# Mutating a minibinder against the DNA-binding protein VF530

Target, VF530: MMTEEERIELQKNNPLHGLKMETMLQELVDFYGWDILDAAMRFNCFHTKPTIASSVKYLKKTDWAREKVENFYLYRFKRMPRASEEEYQLPPRARTFRHGLEPKEPMELTVESILKSQAKAASAHKARSSGQNKNRRRPRD

Starting binder: QERLVTAEEFEEILEEASEAFVDFDAARFRAEVARALRSGELDPAKLTSRKVRIFMDRVHYPFNFPDQ

Folding the sequences together gives this model.
């Protein structure tokens, strides 16, 4: 449906386009702090003696960990529209956004709000694992 | 490239997660994958390493998943 040239052009609307990993992580740390990033993503490099340098070193060698941070940047920090199921299968930097979309203000988070959200999600997951609610989905923000 | 995950790659994913995360439970994750394959939530004919990692986020760290 979309040509490769059109897709490449729409990738330029992605907030990650041209963004260095160091800059991405610095923006997240400046806004949230290490404690919130640790609570949200649970990486050891955000938990134990965290620095930008040590975290970047780890993220550069571990593609899936980098992509988890990139997803957080897109959907919590920039609050971009939810990717379709098909597009979510693409790496975060490969995703496209229509012209005219602007990032929103970052989602305000606290360690407490994250823990509450995770506990709620864990309860929903436990119910699904027992077969009690196979179609359960979390509400959209 | 969307090739199916091999058994070796699956084990590597679990080892990487165990090192990366403060609180990863590999035995629980294996049980969840097995359940999801039995129920059809995961399709073995389309199970790439990327889909395994996305499923991992849904099971163990749902806060970062886009539908929250």
């Amino acid at each position: 449906m979309m040509t490769e040239e059109e897709r490449i052009e729409l990738q330029k609307n992605n907030p990650l386009h041209g963004l260095k990993m160091e800059t991405m992580l610095q923006e997240l740390v400046d806004f949230y702090g290490w404690d919130i990033l640790d609570a949200a993503m649970r990486f050891n490099c955000f938990h134990t003696k965290p620095t930008i340098a040590s975290s970047v070193k780890y993220l550069k060698k571990t593609d899936w960990a980098r992509e988890k941070v990139e997803n957080f940047y897109l959907y919590r920090f920039k609050r971009m529209p939810r990717a379709s199921e098909e597009e979510y299968q693409l790496p975060p930097r490969a995703r496209t956004f229509r012209h005219g979309l602007e990032p929103k203000e970052p989602m305000e988070l606290t360690v407490e709000s994250i823990l509450k959200s995770q506990a709620k999600a864990a309860s929903a997951h436990k119910a699904r694992s027992s077969g009690q609610n196979k179609n359960r989905r979390r509400p959209r923000d | 490239q969307e090739r199916l995950v091999t058994a070796e790659e699956f084990e590597e994913i679990l080892e990487e997660a165990s090192e990366a995360f403060v609180d990863f439970d590999a035995a629980r994750f294996r049980a969840e994958v097995a359940r999801a394959l039995r129920s059809g939530e995961l399709d073995p004919a389309k199970l790439t390493s990327r889909k395994v990692r996305i499923f991992m986020d849904r099971v163990h760290y749902p806060f970062n998943f886009p539908d929250q």

All structures and binding outcomes here were computed predictions, not measurements.

## Helix 1 and the target's aromatic patch

The first variant combined A20M and R28K. Binder A20, in helix 1, lay against target F43 and W64 and shared a backbone hydrogen bond with target N44. R28, in helix 2, had no lasting contact.

The pair raised predicted affinity and became the reference, the design on which further mutations were made. M20 kept the alanine's contacts and also reached target Y58 and A65, while binder I13, A17 and M56 closed around W64. Better filling of this aromatic patch was the likely cause, though this variant did not separate the mutations.

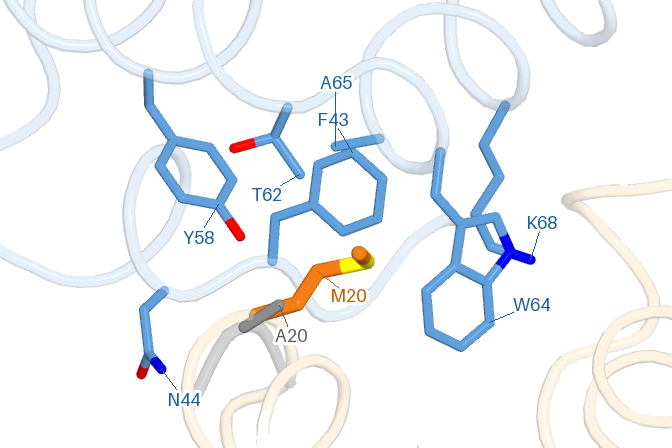
A20M, with the old side chain gray, the new one orange and target residues including F43, Y58, W64 and A65 blue. In every panel, a dashed line is a polar contact in that particular model; the text counts only contacts that most of the models share.

## The C-terminal loop and the helices

R50S came with F63D. R50, in helix 3, formed a salt bridge with target E67 and touched Y88 and Q89. F63, in the C-terminal loop, nestled among target A40, F72, R76, L109, I114, S117 and Q118.

For this variant, modelled binding deteriorated. S50 made no stable contact, and D63 only grazed F72. A carboxylate probably suited that largely nonpolar pocket poorly, but the lost salt bridge may also have mattered.

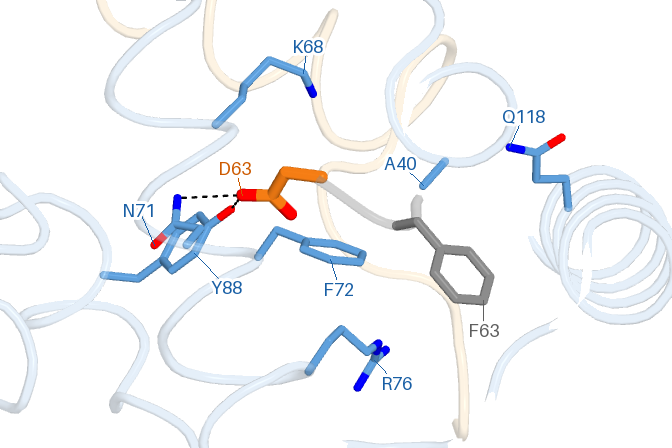
F63D with target A40, F72, R76 and Q118.

Next were R35K and F65V. R35, in helix 2, hydrogen-bonded to target H125 and S129, and loop residue F65 rested on target Y88.

Predicted binding was about flat against the reference. K35 merely brushed S129, as V65 did target R76 and Y88, suggesting that neither original contact contributed much.

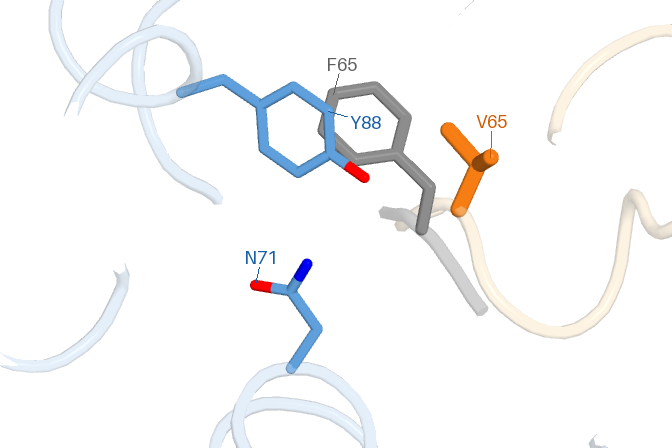
F65V with target N71 and Y88.

A17E was paired with N64F. A17, in helix 1, touched target W64, and the binder's loop residue N64 touched target M41.

The variant was expected to bind more weakly than the reference. E17 gained a salt bridge to target K68, and F64 met target M41, F43 and K68, but binder I13, E17 and M56 were no longer on W64. That loss may have outweighed the additions.

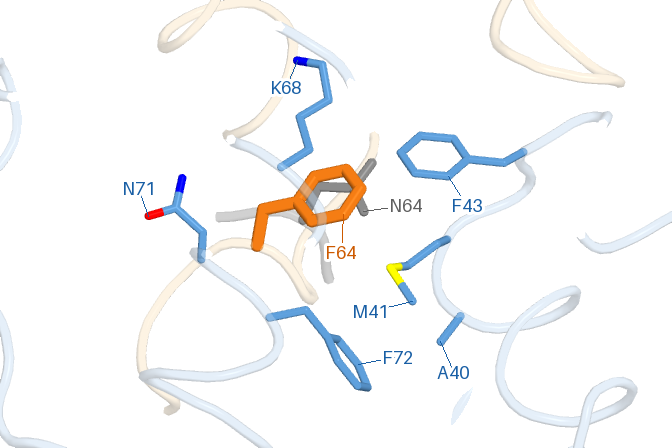
N64F with target M41, F43, K68 and F72.

F63R and Q68E followed. Binder F63 occupied the pocket lined by target F72, L109 and I114, while the terminal Q68 had no regular partner.

The prediction was that they greatly weakened binding. The binder could not be placed reliably, so no new contacts could be read. The cost of burying arginine's charge was one plausible explanation.

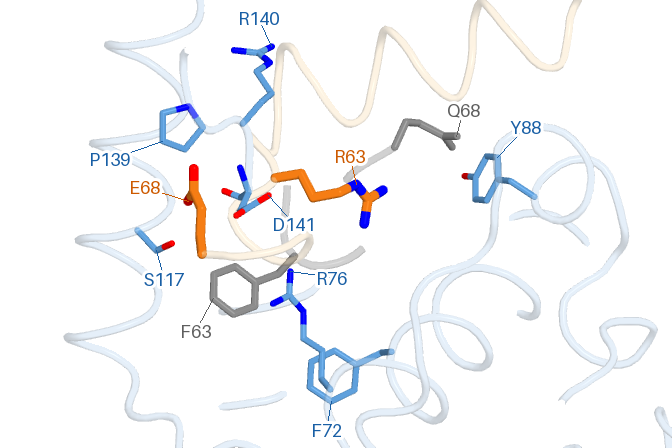
F63R and Q68E laid onto the reference's pose, with target F72, R76, Y88 and S117.

## Helices 1 and 2 and the loop between them

F21L changed the binder residue just after helix 1, whose ring lay against target R42, F43 and K68.

The computed verdict was that binding worsened. L21 touched target F43 and W64 but neither R42 nor K68, and binder I13, E16 and A17 came off W64. The branched side chain may have unsettled helix 1 where a flat ring had fitted.

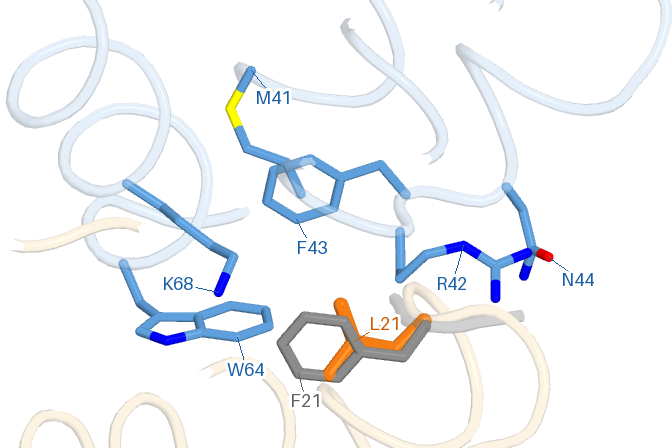
F21L with target R42, F43, W64 and K68.

R35E reversed the charge of the helix 2 residue that hydrogen-bonded to target H125 and S129.

It left predicted affinity essentially unchanged. E35 had no persistent contact, so these probably exposed hydrogen bonds again looked dispensable.

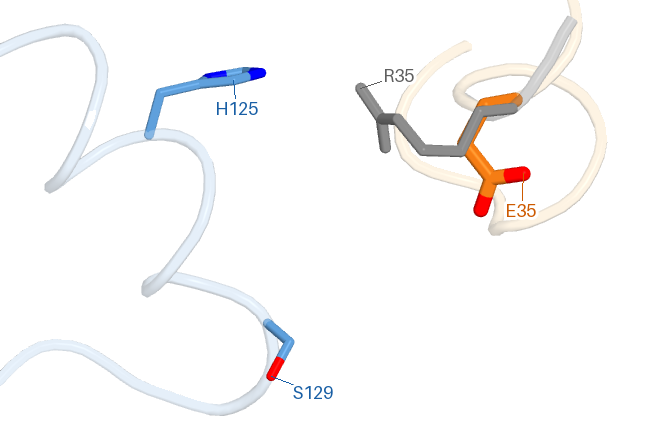
R35E with target H125 and S129.

E19H and M20D altered neighbours in helix 1. Both old residues bonded to target N44 through their backbones, and M20 filled the aromatic patch.

For this variant, modelled binding deteriorated sharply. The backbone bonds survived and D20 hydrogen-bonded to target Y58, but it lost F43, W64 and A65, while binder I13, A17 and M56 left W64. A hydrogen bond probably could not repay placing a charge against this hydrophobic surface, although E19H was not tested alone.

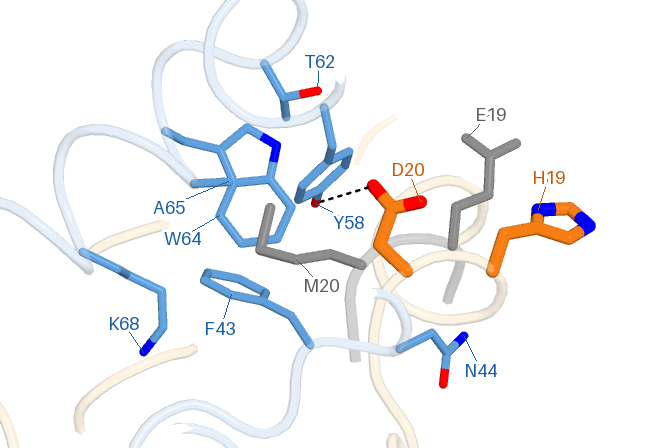
M20D and E19H with target F43, N44, Y58 and W64.

## Around target W64 and along the C-terminal loop

M56L was combined with D67G. M56, in helix 3, leaned on target W64, and binder D67 formed a salt bridge with target R82.

Predicted binding went up, and both mutations entered the reference. L56 stayed on W64, binder F21 gained contact with it, and binder D57 hydrogen-bonded to it and pressed against target K68. G67 hardly reached R82. A closer fit around W64 or a more flexible tail could each have offset the lost salt bridge.

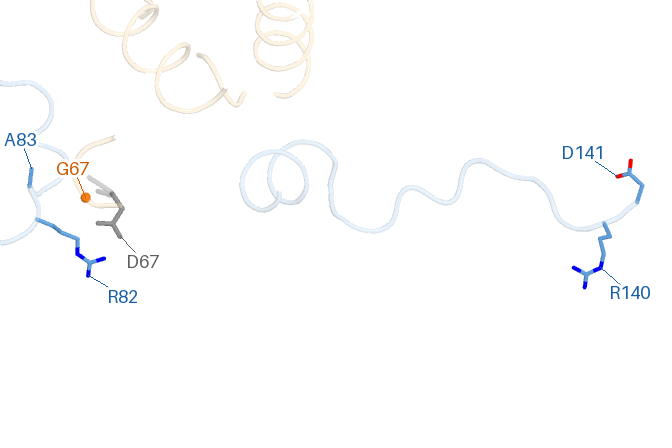
D67G with target R82 and A83.

M20Y and N64Y introduced tyrosines. M20 spanned target F43, Y58, W64 and A65, and binder N64 now touched target F72.

The variant was expected to bind far more weakly than the reference. Y20 gained target T62 and hydrogen bonds to Y58 but lost W64, and binder Y64 lay on target Y88. A rigid ring at position 20 may have fitted less well than flexible methionine, though either mutation could have contributed.

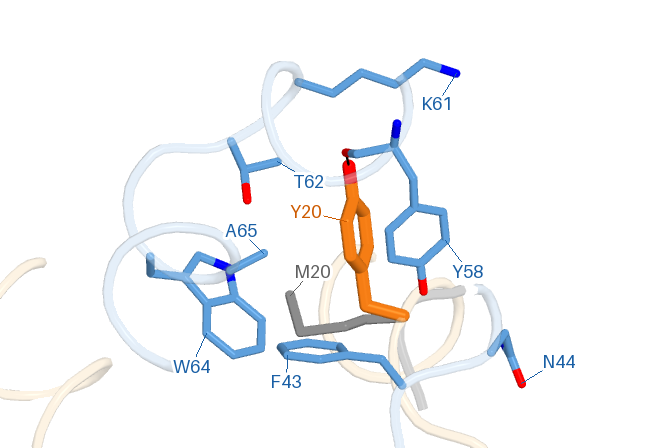
M20Y with target F43, Y58, T62 and W64.

M20A, alone, returned the methionine in the aromatic patch to the starting alanine.

The prediction was that this weakened binding greatly. A20 retained target F43, W64 and the backbone bond to N44, but fell short of Y58 and A65, and binder I13 and A17 lost W64. This isolated the methionine's contribution, which probably lay in both filling the patch and seating helix 1.

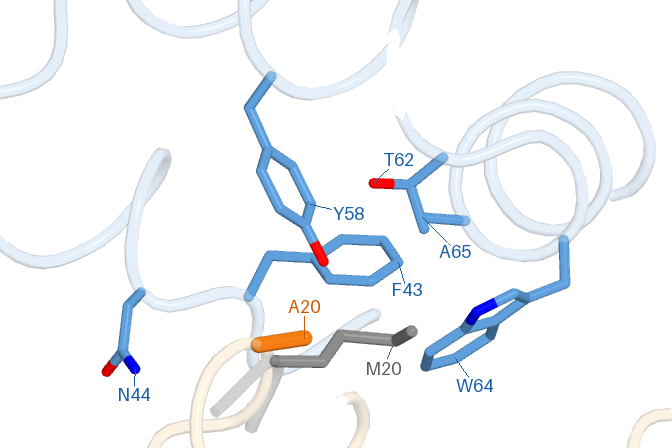
M20A with target F43, Y58, W64 and A65.

## The binder's loops and the end of helix 1

F21R came with P66S. F21 contacted target R42, F43, W64 and K68, and P66, in the C-terminal loop, lay against target Y75 and Y88.

By the computed verdict, binding worsened. R21 hydrogen-bonded to the backbone of target M41 and R42, S66 only skimmed target R82, and the binder shifted, with M20 losing target F43. Positive charge near R42 and K68 may have been unfavorable, as may the loss of proline's packing.

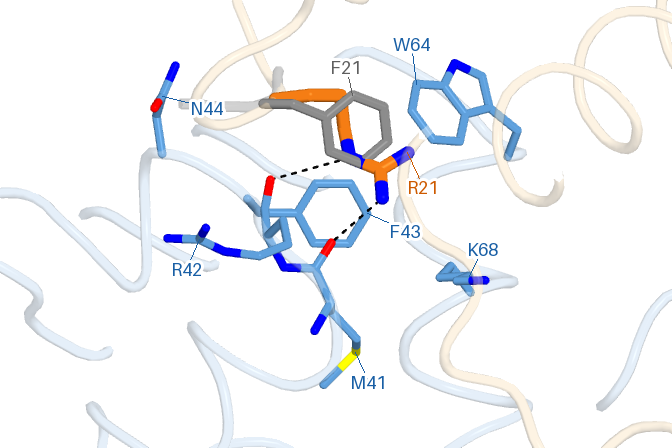
F21R with target M41, R42, F43 and K68.

F63I and P66V placed branched aliphatic residues in the C-terminal loop. F63 filled its pocket, and P66 sat on target Y75 and Y88.

Together they lowered predicted affinity. I63 kept target I114, S117, Q118 and a backbone hydrogen bond to R76, but lost A40, F72 and L109. V66 kept only Y75. Isoleucine seemed too short to span the pocket, though the valine may have shared the cost.

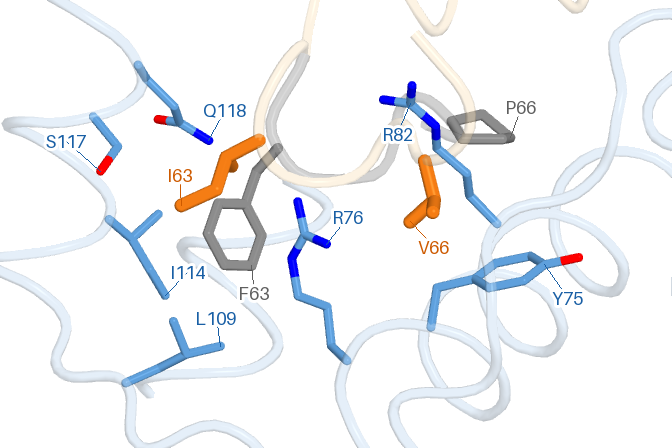
F63I and P66V with target Y75, R76, L109 and I114.

F21H put a smaller, polar ring in place of the phenylalanine that touched target R42, F43, W64 and K68.

For this variant, modelled binding improved, and it became the reference. H21 still lay against R42 and F43, and added a hydrogen bond to K68 and a backbone hydrogen bond to target N44. Histidine probably suited this partly polar site by combining a flat ring with hydrogen bonding, both of which leucine lacked, without arginine's permanent charge.

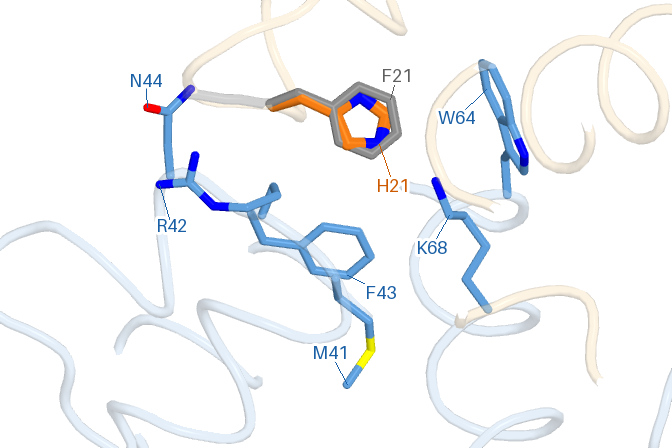
F21H with target R42, F43, N44 and K68.

S18Y enlarged a helix 1 residue that only brushed target N44.

Predicted binding stayed level with the reference, and the mutation was not kept. Y18 made the same glancing contact, so its ring presumably pointed away from the target.

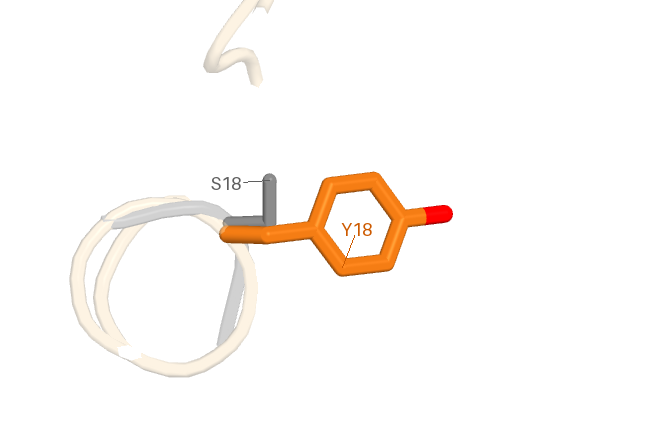
S18Y, with no target residue near enough to draw.

H21F was paired with P66I. H21 lay on target R42 and F43 and hydrogen-bonded to N44 and K68, while P66 rested on target Y75.

The variant was expected to bind much more weakly than the reference. F21 touched target F43, W64 and K68 without those hydrogen bonds, and I66 only grazed target Y75, R76 and R82. Undoing F21H probably explained part of the drop, and its size suggested a further cost from replacing proline.

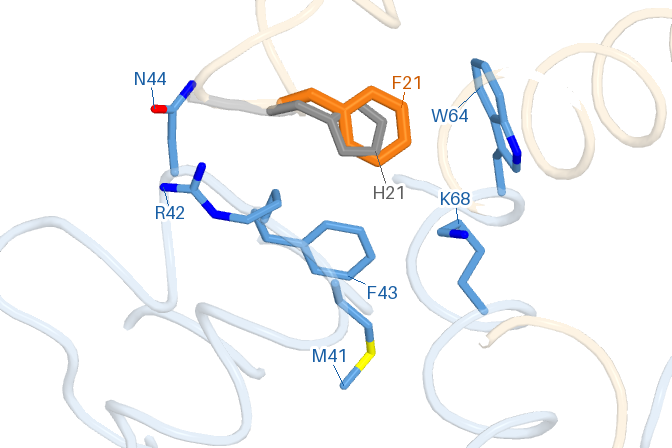
H21F with target R42, F43, N44 and K68.

M20V came with G67Q. M20 covered target F43, Y58, W64 and A65, whereas G67 scarcely met target R82.

The prediction was a large loss of binding. V20 touched target F43, Y58 and T62 but not W64 or A65, and binder I13 and L56 also lost W64. Q67 remained as peripheral as glycine. The contacts pointed toward valine's short, branched shape, though a stiffer tail could not be excluded.

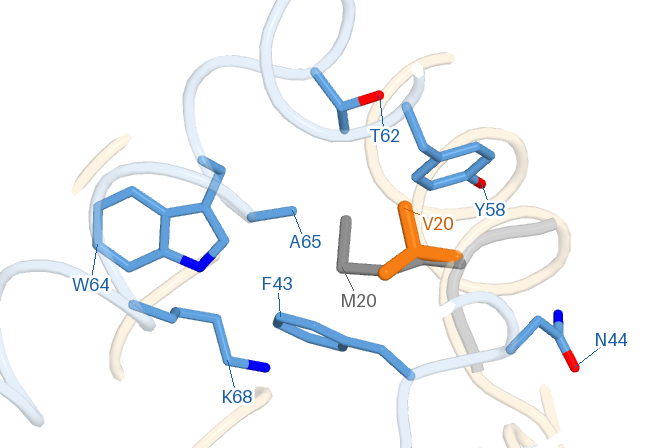
M20V with target F43, Y58, T62 and W64.

P62L and F65L flanked binder F63. P62 touched target Q118 and A121, and F65 touched target Y88.

The computed verdict was worse binding. In a shifted pose, L62 met target A121 and H125, L65 moved to target Q118, and binder D23 and Y61 stopped packing against target R42. Since F65V had been tolerated in an earlier pair, losing proline's restraint on the loop seemed the likelier cause.

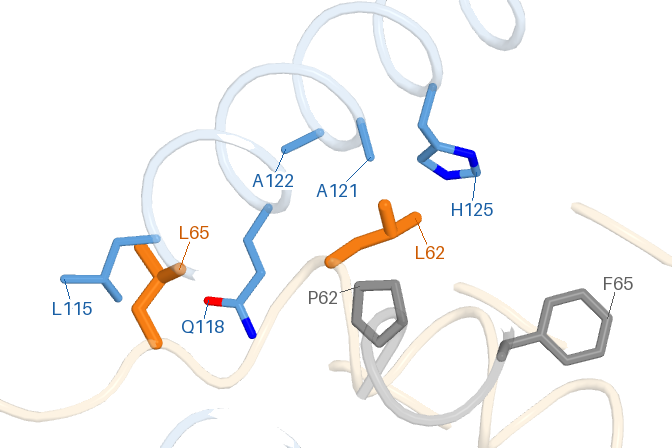
F65L and P62L, with the old binder laid onto the new pose, beside target Q118, A121 and H125.

## The whole interface

The best design carried A20M, F21H, R28K, M56L and D67G. It was predicted to bind far better than the starting binder, with a confidently modelled interface.

Final binder: QERLVTAEEFEEILEEASEMHVDFDAAKFRAEVARALRSGELDPAKLTSRKVRIFLDRVHYPFNFPGQ

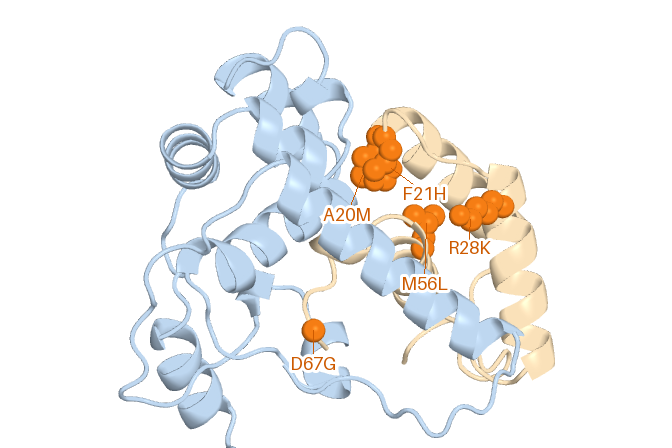
The final complex, with the target pale blue, the binder pale orange and side chains that differ from the start as orange spheres.

The predictions favored two hydrophobic anchors. At binder position 20, long, flexible methionine spanned target F43, Y58, W64 and A65. Alanine fared far worse, as did paired mutations that included aspartate, tyrosine or valine. At position 63, phenylalanine filled the pocket around target F72, L109 and I114. Charged or shorter replacements lost ground, though each came with a second mutation.

Beside the first anchor, the predictions preferred histidine at position 21, a flat ring able to hydrogen-bond to target K68. They also favored keeping target W64 enclosed by binder I13, A17, L56 and D57, and, less certainly, keeping prolines at 62 and 66. Backbone hydrogen bonds from binder residues 19 to 22 to target R42 and N44, and salt bridges from binder D23, R50 and D57 to target R42, E67 and K68, accompanied this core, though their separate worth was untested.

Binder positions 18 and 35 tolerated the changes tried, and the salt bridge at 67 appeared expendable. The predictions argued against charging either anchor, or giving up close packing around the target's aromatic residues for an extra hydrogen bond or salt bridge.